# Design review: a nanobody against a Ligilactobacillus phage protein

The target is a phage protein from Ligilactobacillus, or possibly one domain of it.

Target sequence: MDWEKFFKDVMNWMNAANIMLKNYPIDSAEYWKWVIDTTGRIEKRYDGHPLVVGIMVAIIRYQDEIAQDMIAKKESENAGVGV

Starting nanobody, numbered sequentially rather than by an antibody scheme: QVQLQESGGGLVQAGGSLRLSCAASGSTSSILTMGWYRQAPGKEREFVAGIVGRYYKDYADSVKGRFTISRDNDTVYLQMNSLKPEDTAVYYCAASENYLPLRSDDYDYWGQGTQVTVSS

Here is the predicted structure of the unmutated complex.
């Protein structure tokens, strides 16, 4: 297992995600297809190594949580208008 | 451990609608992926719909446009519209900590199944 190569792949993924988010909302179908496809390629590259899978899952959970927080904040701002 | 409980199955006329629900209980904070599978008599179990987090959804071609998956926390729903006799099957809820097995049988947790019967 080449851990230096793996963590470089993760760093490159995070940089690519920042670029993608300049063009696509975090809750968009386009962004999420990219997220799932690219994290899946990393897991396959390392033959589904359990720690690699665990780290990629954590990254996806973080993206999902940020998207939920952004949607919840937007809905709260909209809901606060009716007084 | 995680337990999955399906509900909402039953008998419906062709062209009708049903809404399936699957509630997860137990150590549910680890669940990333939830999905629906179905098995008709004499056939292999097949993928119907899956959701990763709340935003990535996928559907079998045979149900696309008719079925909608959604998720509210640890409960997943399957809205089934324009039902056909060919949709008759036992529907299974599945859940995983992993996002890759949407179309595979490698899900960590499975429900007991709920019967959906579509009469002509």
């Amino acid at each position: 297992m080449d851990w230096e190569k793996f963590f470089k792949d993760v760093m490159n993924w995070m940089n690519a995600a920042n670029i993608m988010l300049k063009n696509y909302p975090i809750d968009s179908a386009e962004y999420w297809k990219w997220v799932i496809d690219t994290t899946g390629r990393i897991e396959k590259r390392y033959d589904g190594h359990p720690l690699v899978v665990g780290i990629m899952v954590a990254i996806i959970r973080y993206q999902d949580e940020i998207a939920q927080d952004m949607i919840a904040k937007k809905e709260s701002e909209n809901a606060g208008v009716g007084v | 451990q995680v337990q999955l409980q399906e509900s909402g199955g039953g008998l419906v006329q062709a062209g009708g609608s049903l809404r399936l629900s699957c509630a997860a209980s137990g150590s549910t904070s680890s669940i990333l992926t939830m999905g629906w599978y179905r098995q008709a008599p004499g056939k292999e179990r097949e993928f119907v719909a899956g959701i990763v987090g709340r935003y990535y959804k996928d559907y079998a071609d045979s149900v696309k446009g008719r079925f909608t998956i959604s998720r509210d926390n640890d409960t997943v729903y399957l809205q089934m519209n324009s039902l056909k006799p060919e949709d008759t099957a036992v529907y299974y809820c599945a859940a995983s900590e992993n996002y890759l097995p949407l179309r595979s049988d490698d899900y960590d947790y499975w429900g007991q199944g709920t019967q959906v019967t579509v009469s002509s």

All structures and outcomes here are model predictions, and none comes from an experiment.

## Y55K/Y99T

If the binder is given Y55K/Y99T, it is predicted to bind the target worse. In the starting design, Y55 in CDR2 lies against target D27, W32, A67 and Q68, while Y99 in CDR3 meets target I36. The variant cannot be placed reliably, so its contacts are unknown. Losing aromatic surface is a plausible cause, and the starting sequence remains the working design.

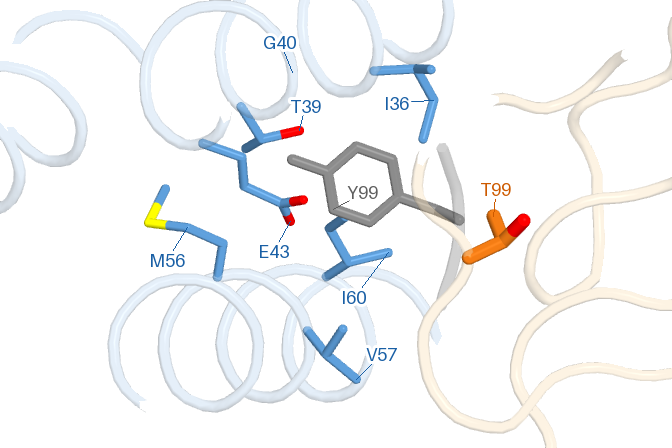
Y99T laid onto the earlier design's pose, with the old side chain gray, the new one orange and target residues, including I36, T39 and E43, blue. In every panel, a dashed line is a polar contact in that particular model; the text counts only contacts that most of the models share.

## R54H

Put simply, R54H makes this binder stick far more tightly in the model. R54 in CDR2 hydrogen-bonds to target Q68 and, through its backbone, to target D64. Histidine keeps these bonds, settles against D64 and adds a side-chain hydrogen bond to it. The compact ring seems to present a polar group to this carboxylate better than the long, flexible arginine does. R54H enters the working design.

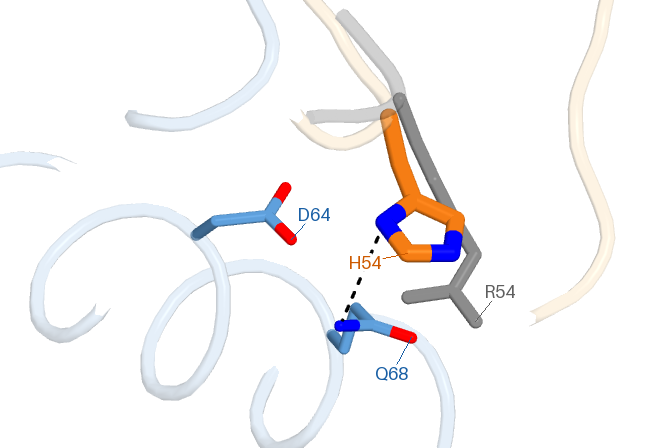
R54H beside target D64 and Q68.

## Y55W/Y56W

Our model suggests that Y55W/Y56W greatly hinders recognition of the target. In CDR2, W55 keeps the tyrosine's partners, reaches target I71 and hydrogen-bonds to target D64. W56 covers target W32, K33 and I36, just as Y56 does. These contacts do not explain the loss. Both tyrosines stay.

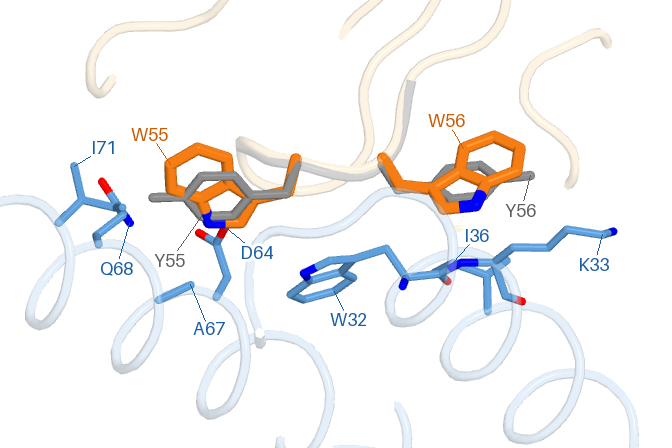
Y55W/Y56W among target W32, K33, I36, D64 and I71.

## S30R/G53L/Y99K

Given S30R/G53L/Y99K, the binder is expected to bind better. R30 in CDR1 keeps the backbone hydrogen bond to target R61. In CDR2, where G53 only grazes target D64, leucine fills the space against target I60, R61 and D64.

Y99, which in the R54H design hydrogen-bonds to target T39 and E43, gives way to a lysine that still bonds to T39 and forms a salt bridge with E43. The added nonpolar surface and charge pairing may outweigh what is lost, including binder L32's contacts with target I60 and R61. No single change can be credited, and all three are carried forward.

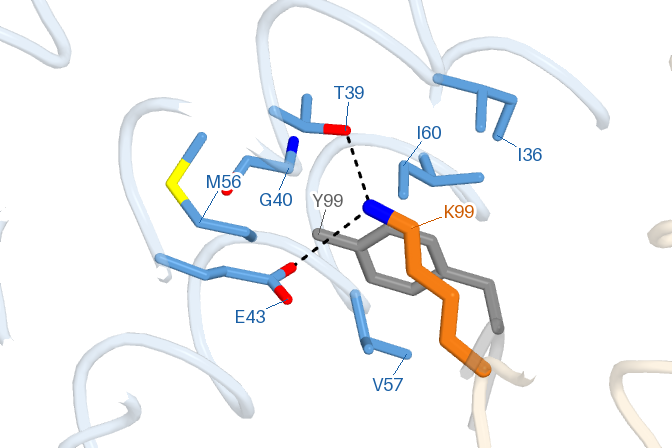
Y99K with target I36, T39, E43 and I60.

## Y55I/E97L/N98D

In short, Y55I/E97L/N98D is predicted to make the binder stick less tightly. I55 still meets target D27 and W32 but falls short of D64, A67 and Q68. In CDR3, L97 gains a backbone hydrogen bond to target R61 and D98 a salt bridge with it, while K99 lets go of target I36, T39 and E43. The new links apparently do not repay these losses, and the changes are dropped.

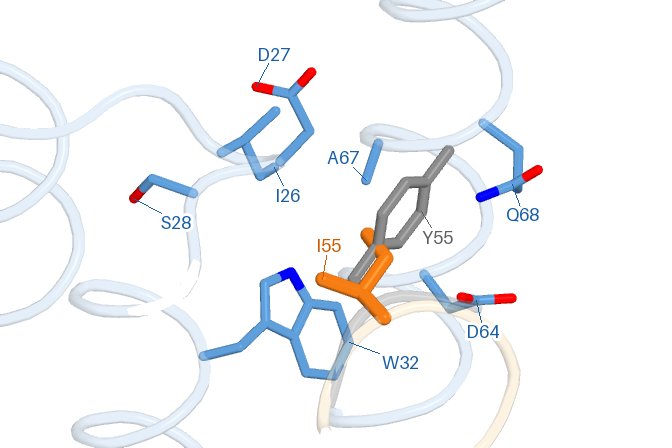
Y55I with target D27, W32, D64, A67 and Q68.

## L32A/Y56L

The model suggests that L32A/Y56L severely impairs recognition. L32 in CDR1 rests on target V57, which alanine hardly reaches. L56 keeps target W32 and I36 but trades K33 for I60. The binder shifts, and its R30 loses the backbone bond to target R61. The larger side chains may be needed to seat the nanobody, and the working design keeps them.

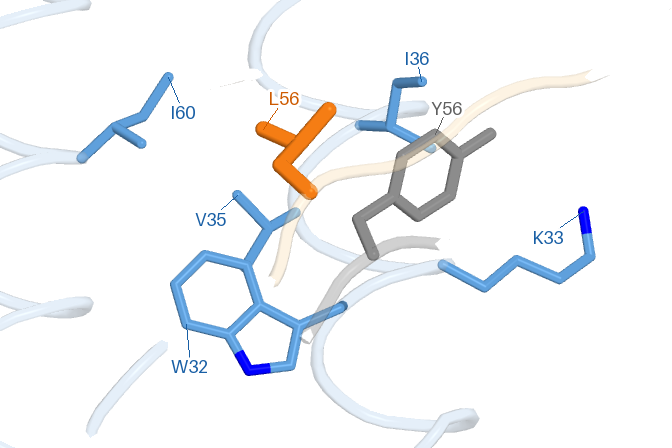
Y56L near target W32, K33, I36 and I60.

## I31V/L53Y/Y56P

If the binder receives I31V/L53Y/Y56P, it is predicted to bind far worse. The model finds no dependable placement, so any explanation is tentative. Binder I31 only brushes target R61 to begin with. Tyrosine may crowd the space L53 occupies by target I60, R61 and D64, while proline removes the ring at 56 and could distort CDR2. None of the changes is kept.

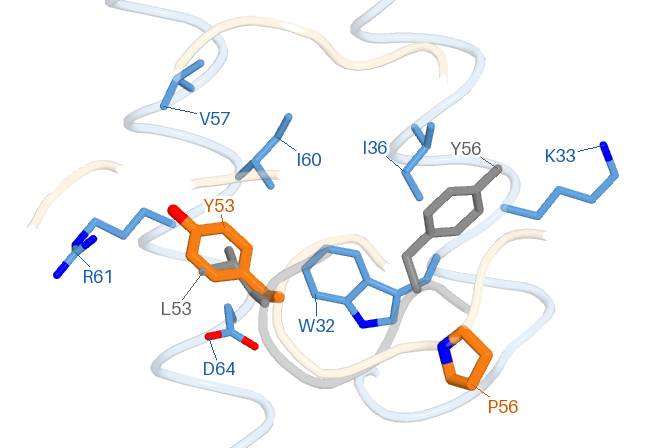
L53Y and Y56P with target W32, I36, I60, R61 and D64.

## T33S/E97L

Put simply, T33S/E97L leaves the modelled binder sticking about as before. Neither position 33 in CDR1 nor 97 in CDR3 holds a lasting contact with the target, before or after, which fits the neutral result. The working design is unchanged.

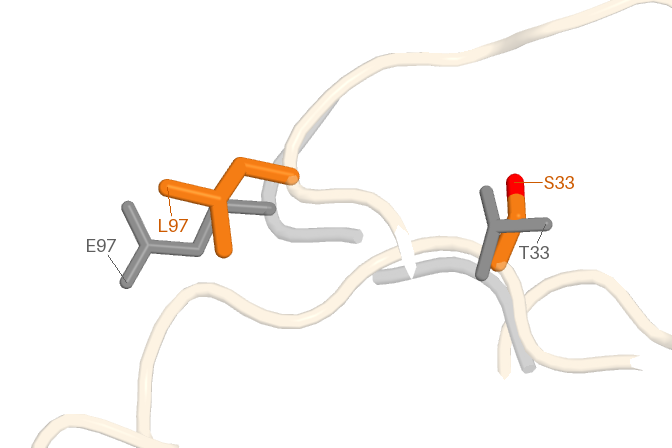
T33S/E97L, with no target residue close enough to draw.

## V52I/Y55I/N98E

Our model suggests that V52I/Y55I/N98E strongly hinders recognition. Binder I52 makes fuller contact with target I36 than valine does, and E98 just skims target V53. However, I55 gives up target D64 and Q68, and K99 again loses target I36, T39 and E43. These losses probably dominate, and the design is set aside.

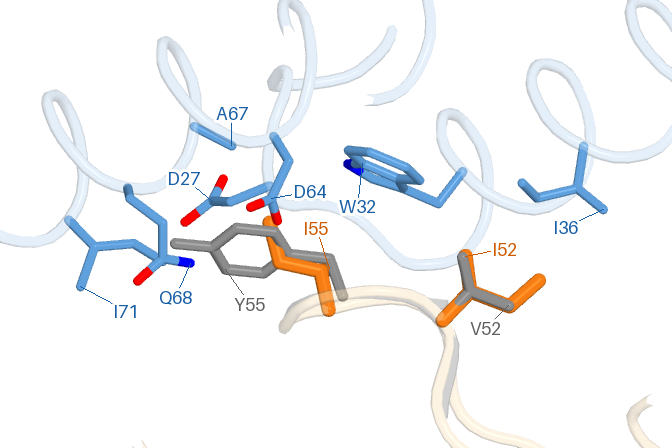
Y55I and V52I with target W32, I36, D64 and Q68.

## L53G/Y55I/E97L

With L53G/Y55I/E97L, the binder is expected to bind much worse. Glycine vacates the space by target I60 and R61, and I55 loses target D64 and Q68. L97 gains a backbone bond to target R61, but binder R30 now brings a like charge near that arginine, and K99 loses its bond to target T39. Thinner CDR2 coverage of the target helix is a likely cause. The working design stands.

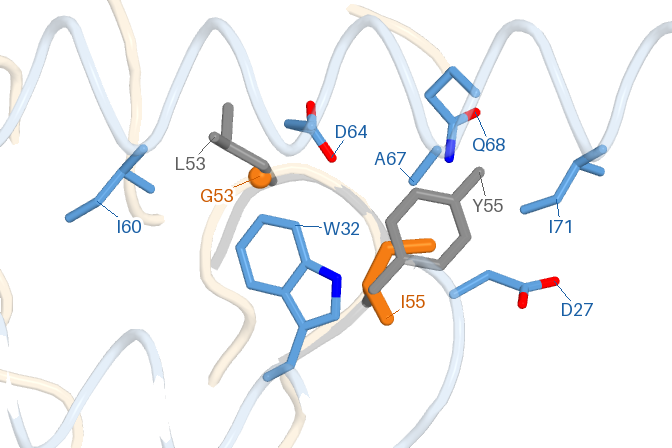
Y55I and L53G with target W32, I60, D64 and Q68.

## R30K/Y56W

In plain terms, R30K/Y56W makes the binder stick less tightly in the prediction. K30 preserves the backbone bond to target R61, and W56 meets the same target W32, K33 and I36 as tyrosine. The contacts offer no reason for the decline, and neither change is adopted.

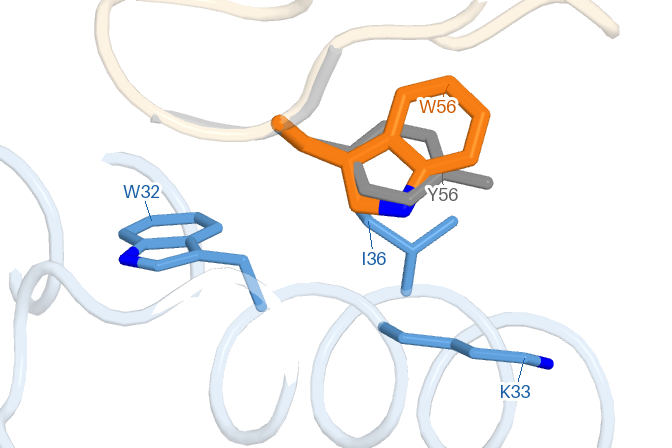
Y56W against target W32, K33 and I36.

## L32G/Y56W

The model indicates that L32G/Y56W sharply reduces recognition. W56 again keeps the tyrosine's partners, but glycine removes the side chain resting on target V57. Binder L100 takes up contact with V57, while K99 parts from target I36, T39 and E43. L100 does the same in L32A/Y56L, suggesting that L32 helps keep CDR3 in place. Both changes are dropped.

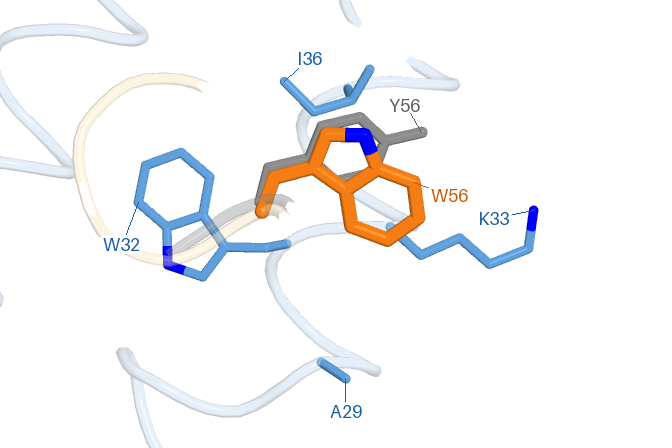
Y56W with target A29, W32, K33 and I36.

## T33S/K99R

If the binder is given T33S/K99R, it is predicted to bind better. Like lysine, R99 bonds to target T39 and forms a salt bridge with target E43. It gives up nonpolar contact with target I36 and I60, but lies along E43 and hydrogen-bonds to the I36 backbone.

Arginine's broad guanidinium group can serve several acceptors at once. This is the likelier source of the gain, since S33 has no stable target contact, although K99R is not tested alone. Both changes join the working design.

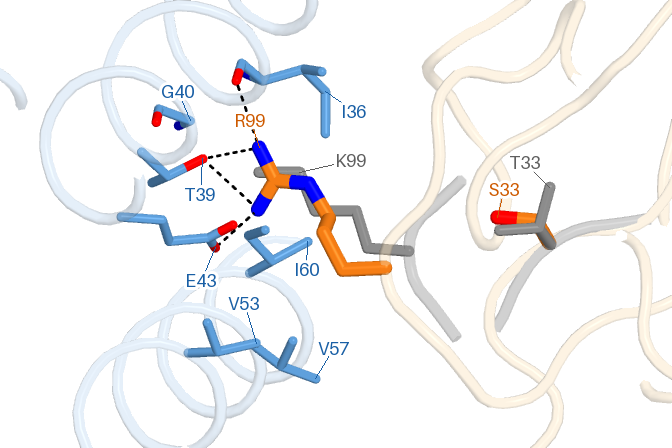
K99R and T33S with target I36, T39, G40 and E43.

## N98E

Put simply, N98E leaves predicted binding about where it was. N98 has no regular partner, and glutamate only grazes target V53 and V57. Binder R99 loses its hydrogen bonds to target I36 and T39 but keeps the salt bridge. Target R61 gains contacts with binder L32 and E97, along with the nearby positive charge of binder R30. These shifts may offset one another, and the change is not kept.

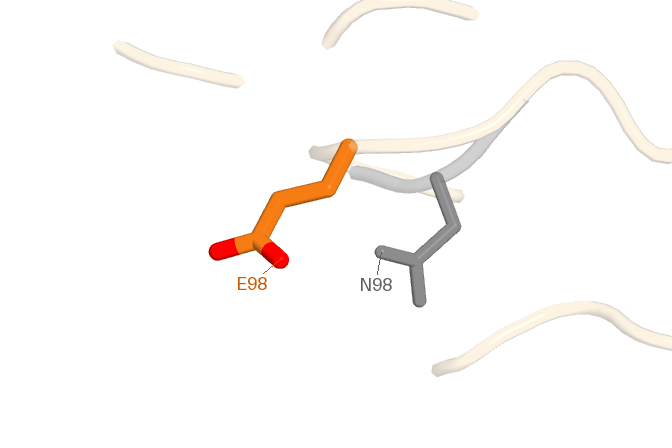
N98E, with no target residue near enough to show.

## E97L/N98E

Our model suggests that E97L/N98E has little effect on recognition. L97 gains a backbone bond to target R61, though binder R30 again sits close to that like charge. E98 stays at the fringe of target V53 and V57. Both side chains appear peripheral, and the working design stays as it is.

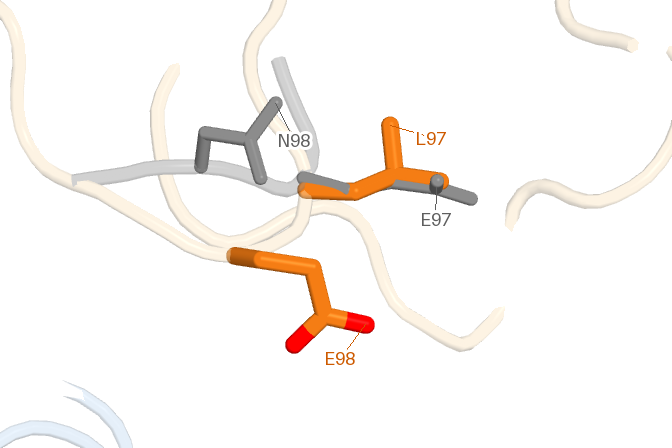
E97L/N98E, with no target residue within drawing range.

## I31L/L53T/Y55I

Given I31L/L53T/Y55I, the binder is expected to bind far worse. Position 31 remains marginal. T53 touches target W32 and D64 but loses I60 and R61, and I55 retains only target W32. Binder H54, though unchanged, loses its hydrogen bonds and close contact with target D64, which suggests that its neighbours hold it in position. The changes are discarded.

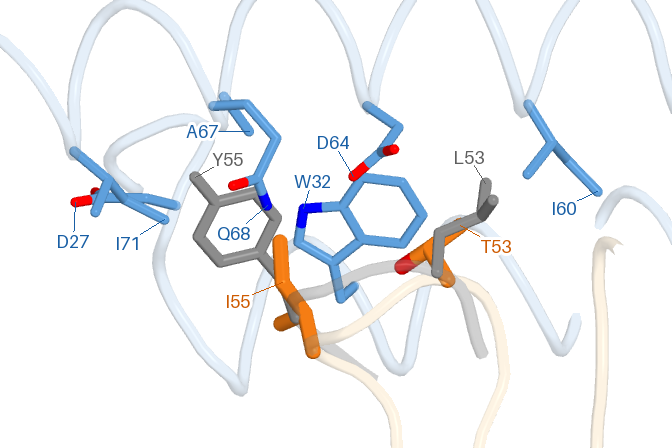
Y55I and L53T with target W32, I60, D64 and Q68.

## Y55W/Y56H

In short, Y55W/Y56H is predicted to make the binder stick far less tightly. W55 keeps the tyrosine's partners and adds a hydrogen bond to target D64. The smaller, more polar H56 holds target I36 but loses W32 and K33. That loss may matter, although Y55W is also present in the poorly performing Y55W/Y56W and may share the blame. Neither change is carried forward.

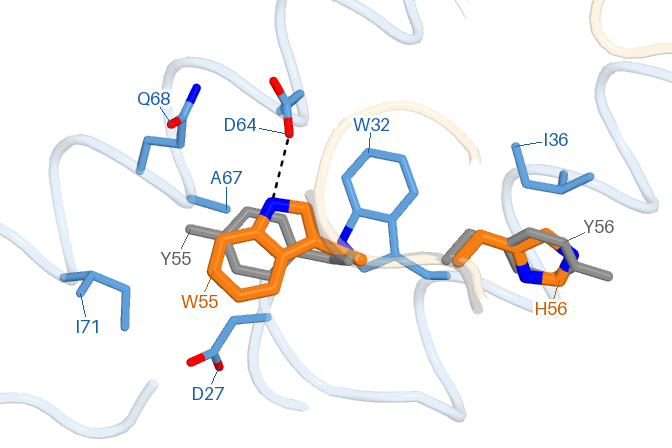
Y55W/Y56H with target D27, W32, I36, D64 and I71.

## L32F/Y56G/R99F

The model suggests that L32F/Y56G/R99F greatly hinders recognition. F32 spreads from target V57 onto I60 and R61, but G56 leaves target W32, K33 and I36 largely without its cover. F99 can form neither arginine's side-chain hydrogen bonds nor its salt bridge with target E43. The extra CDR1 contact seems unable to compensate, and the working design is retained.

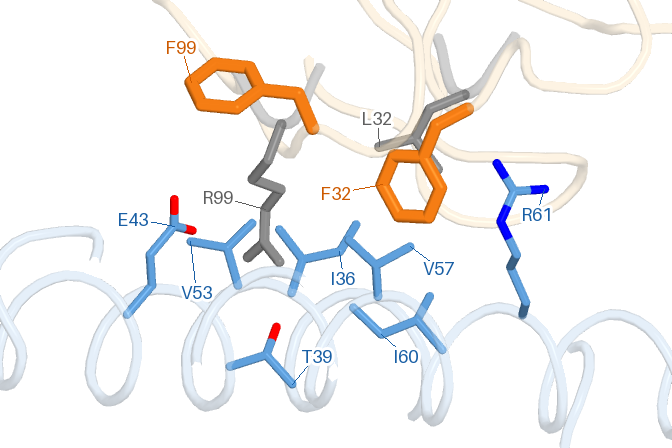
R99F and L32F with target T39, E43, V57, I60 and R61.

## S30R/T33S/G53L/R54H/Y99R

The best design overall carries these five changes from the start. It is predicted to bind far better than the starting nanobody, and its interface is modelled with confidence.

Final sequence: QVQLQESGGGLVQAGGSLRLSCAASGSTSRILSMGWYRQAPGKEREFVAGIVLHYYKDYADSVKGRFTISRDNDTVYLQMNSLKPEDTAVYYCAASENRLPLRSDDYDYWGQGTQVTVSS

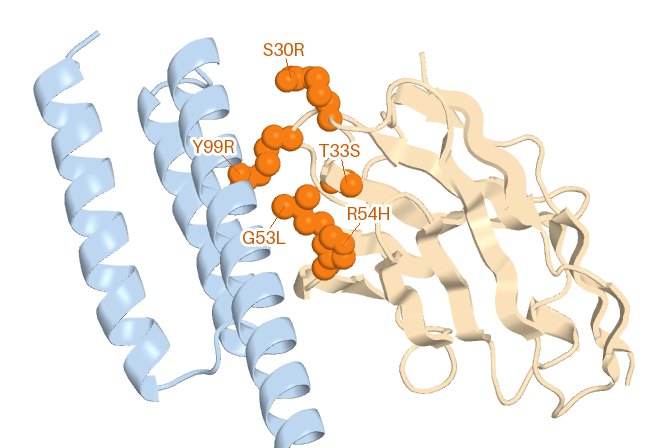
The whole final complex, with the target pale blue, the binder pale orange and the side chains that differ from the start as orange spheres.

## What this target wants from a binder

The predictions favor a CDR2 that fits closely against the target's helices, with L53, H54, Y55 and Y56 carrying much of the interface. Position 53 suits an aliphatic side chain that reaches target I60, R61 and D64. Position 54 suits histidine hydrogen-bonded to target D64, the only gain traced to a single change. Tyrosine is favored at 55, spanning target D27 and W32 across to Q68 and I71, and at 56, covering target W32, K33 and I36.

Outside CDR2, the predictions favor a long, positive side chain at binder position 99 facing target E43, with arginine in the best design. They also favor leucine at 32 against target V57. Binder position 30 bonds to target R61 through its backbone, so the case for arginine there is unproven. T33S, E97L and N98E appear tolerated, with no clear benefit of their own.

The predictions argue against replacing either CDR2 tyrosine, shrinking L32 or L53, or removing the charge at 99. Every design that does so fares worse, although each carries other changes too. Extra contacts alone are a poor guide: tryptophan at 55 or 56 keeps or extends the tyrosine's contacts, yet every design containing it is predicted to bind more weakly.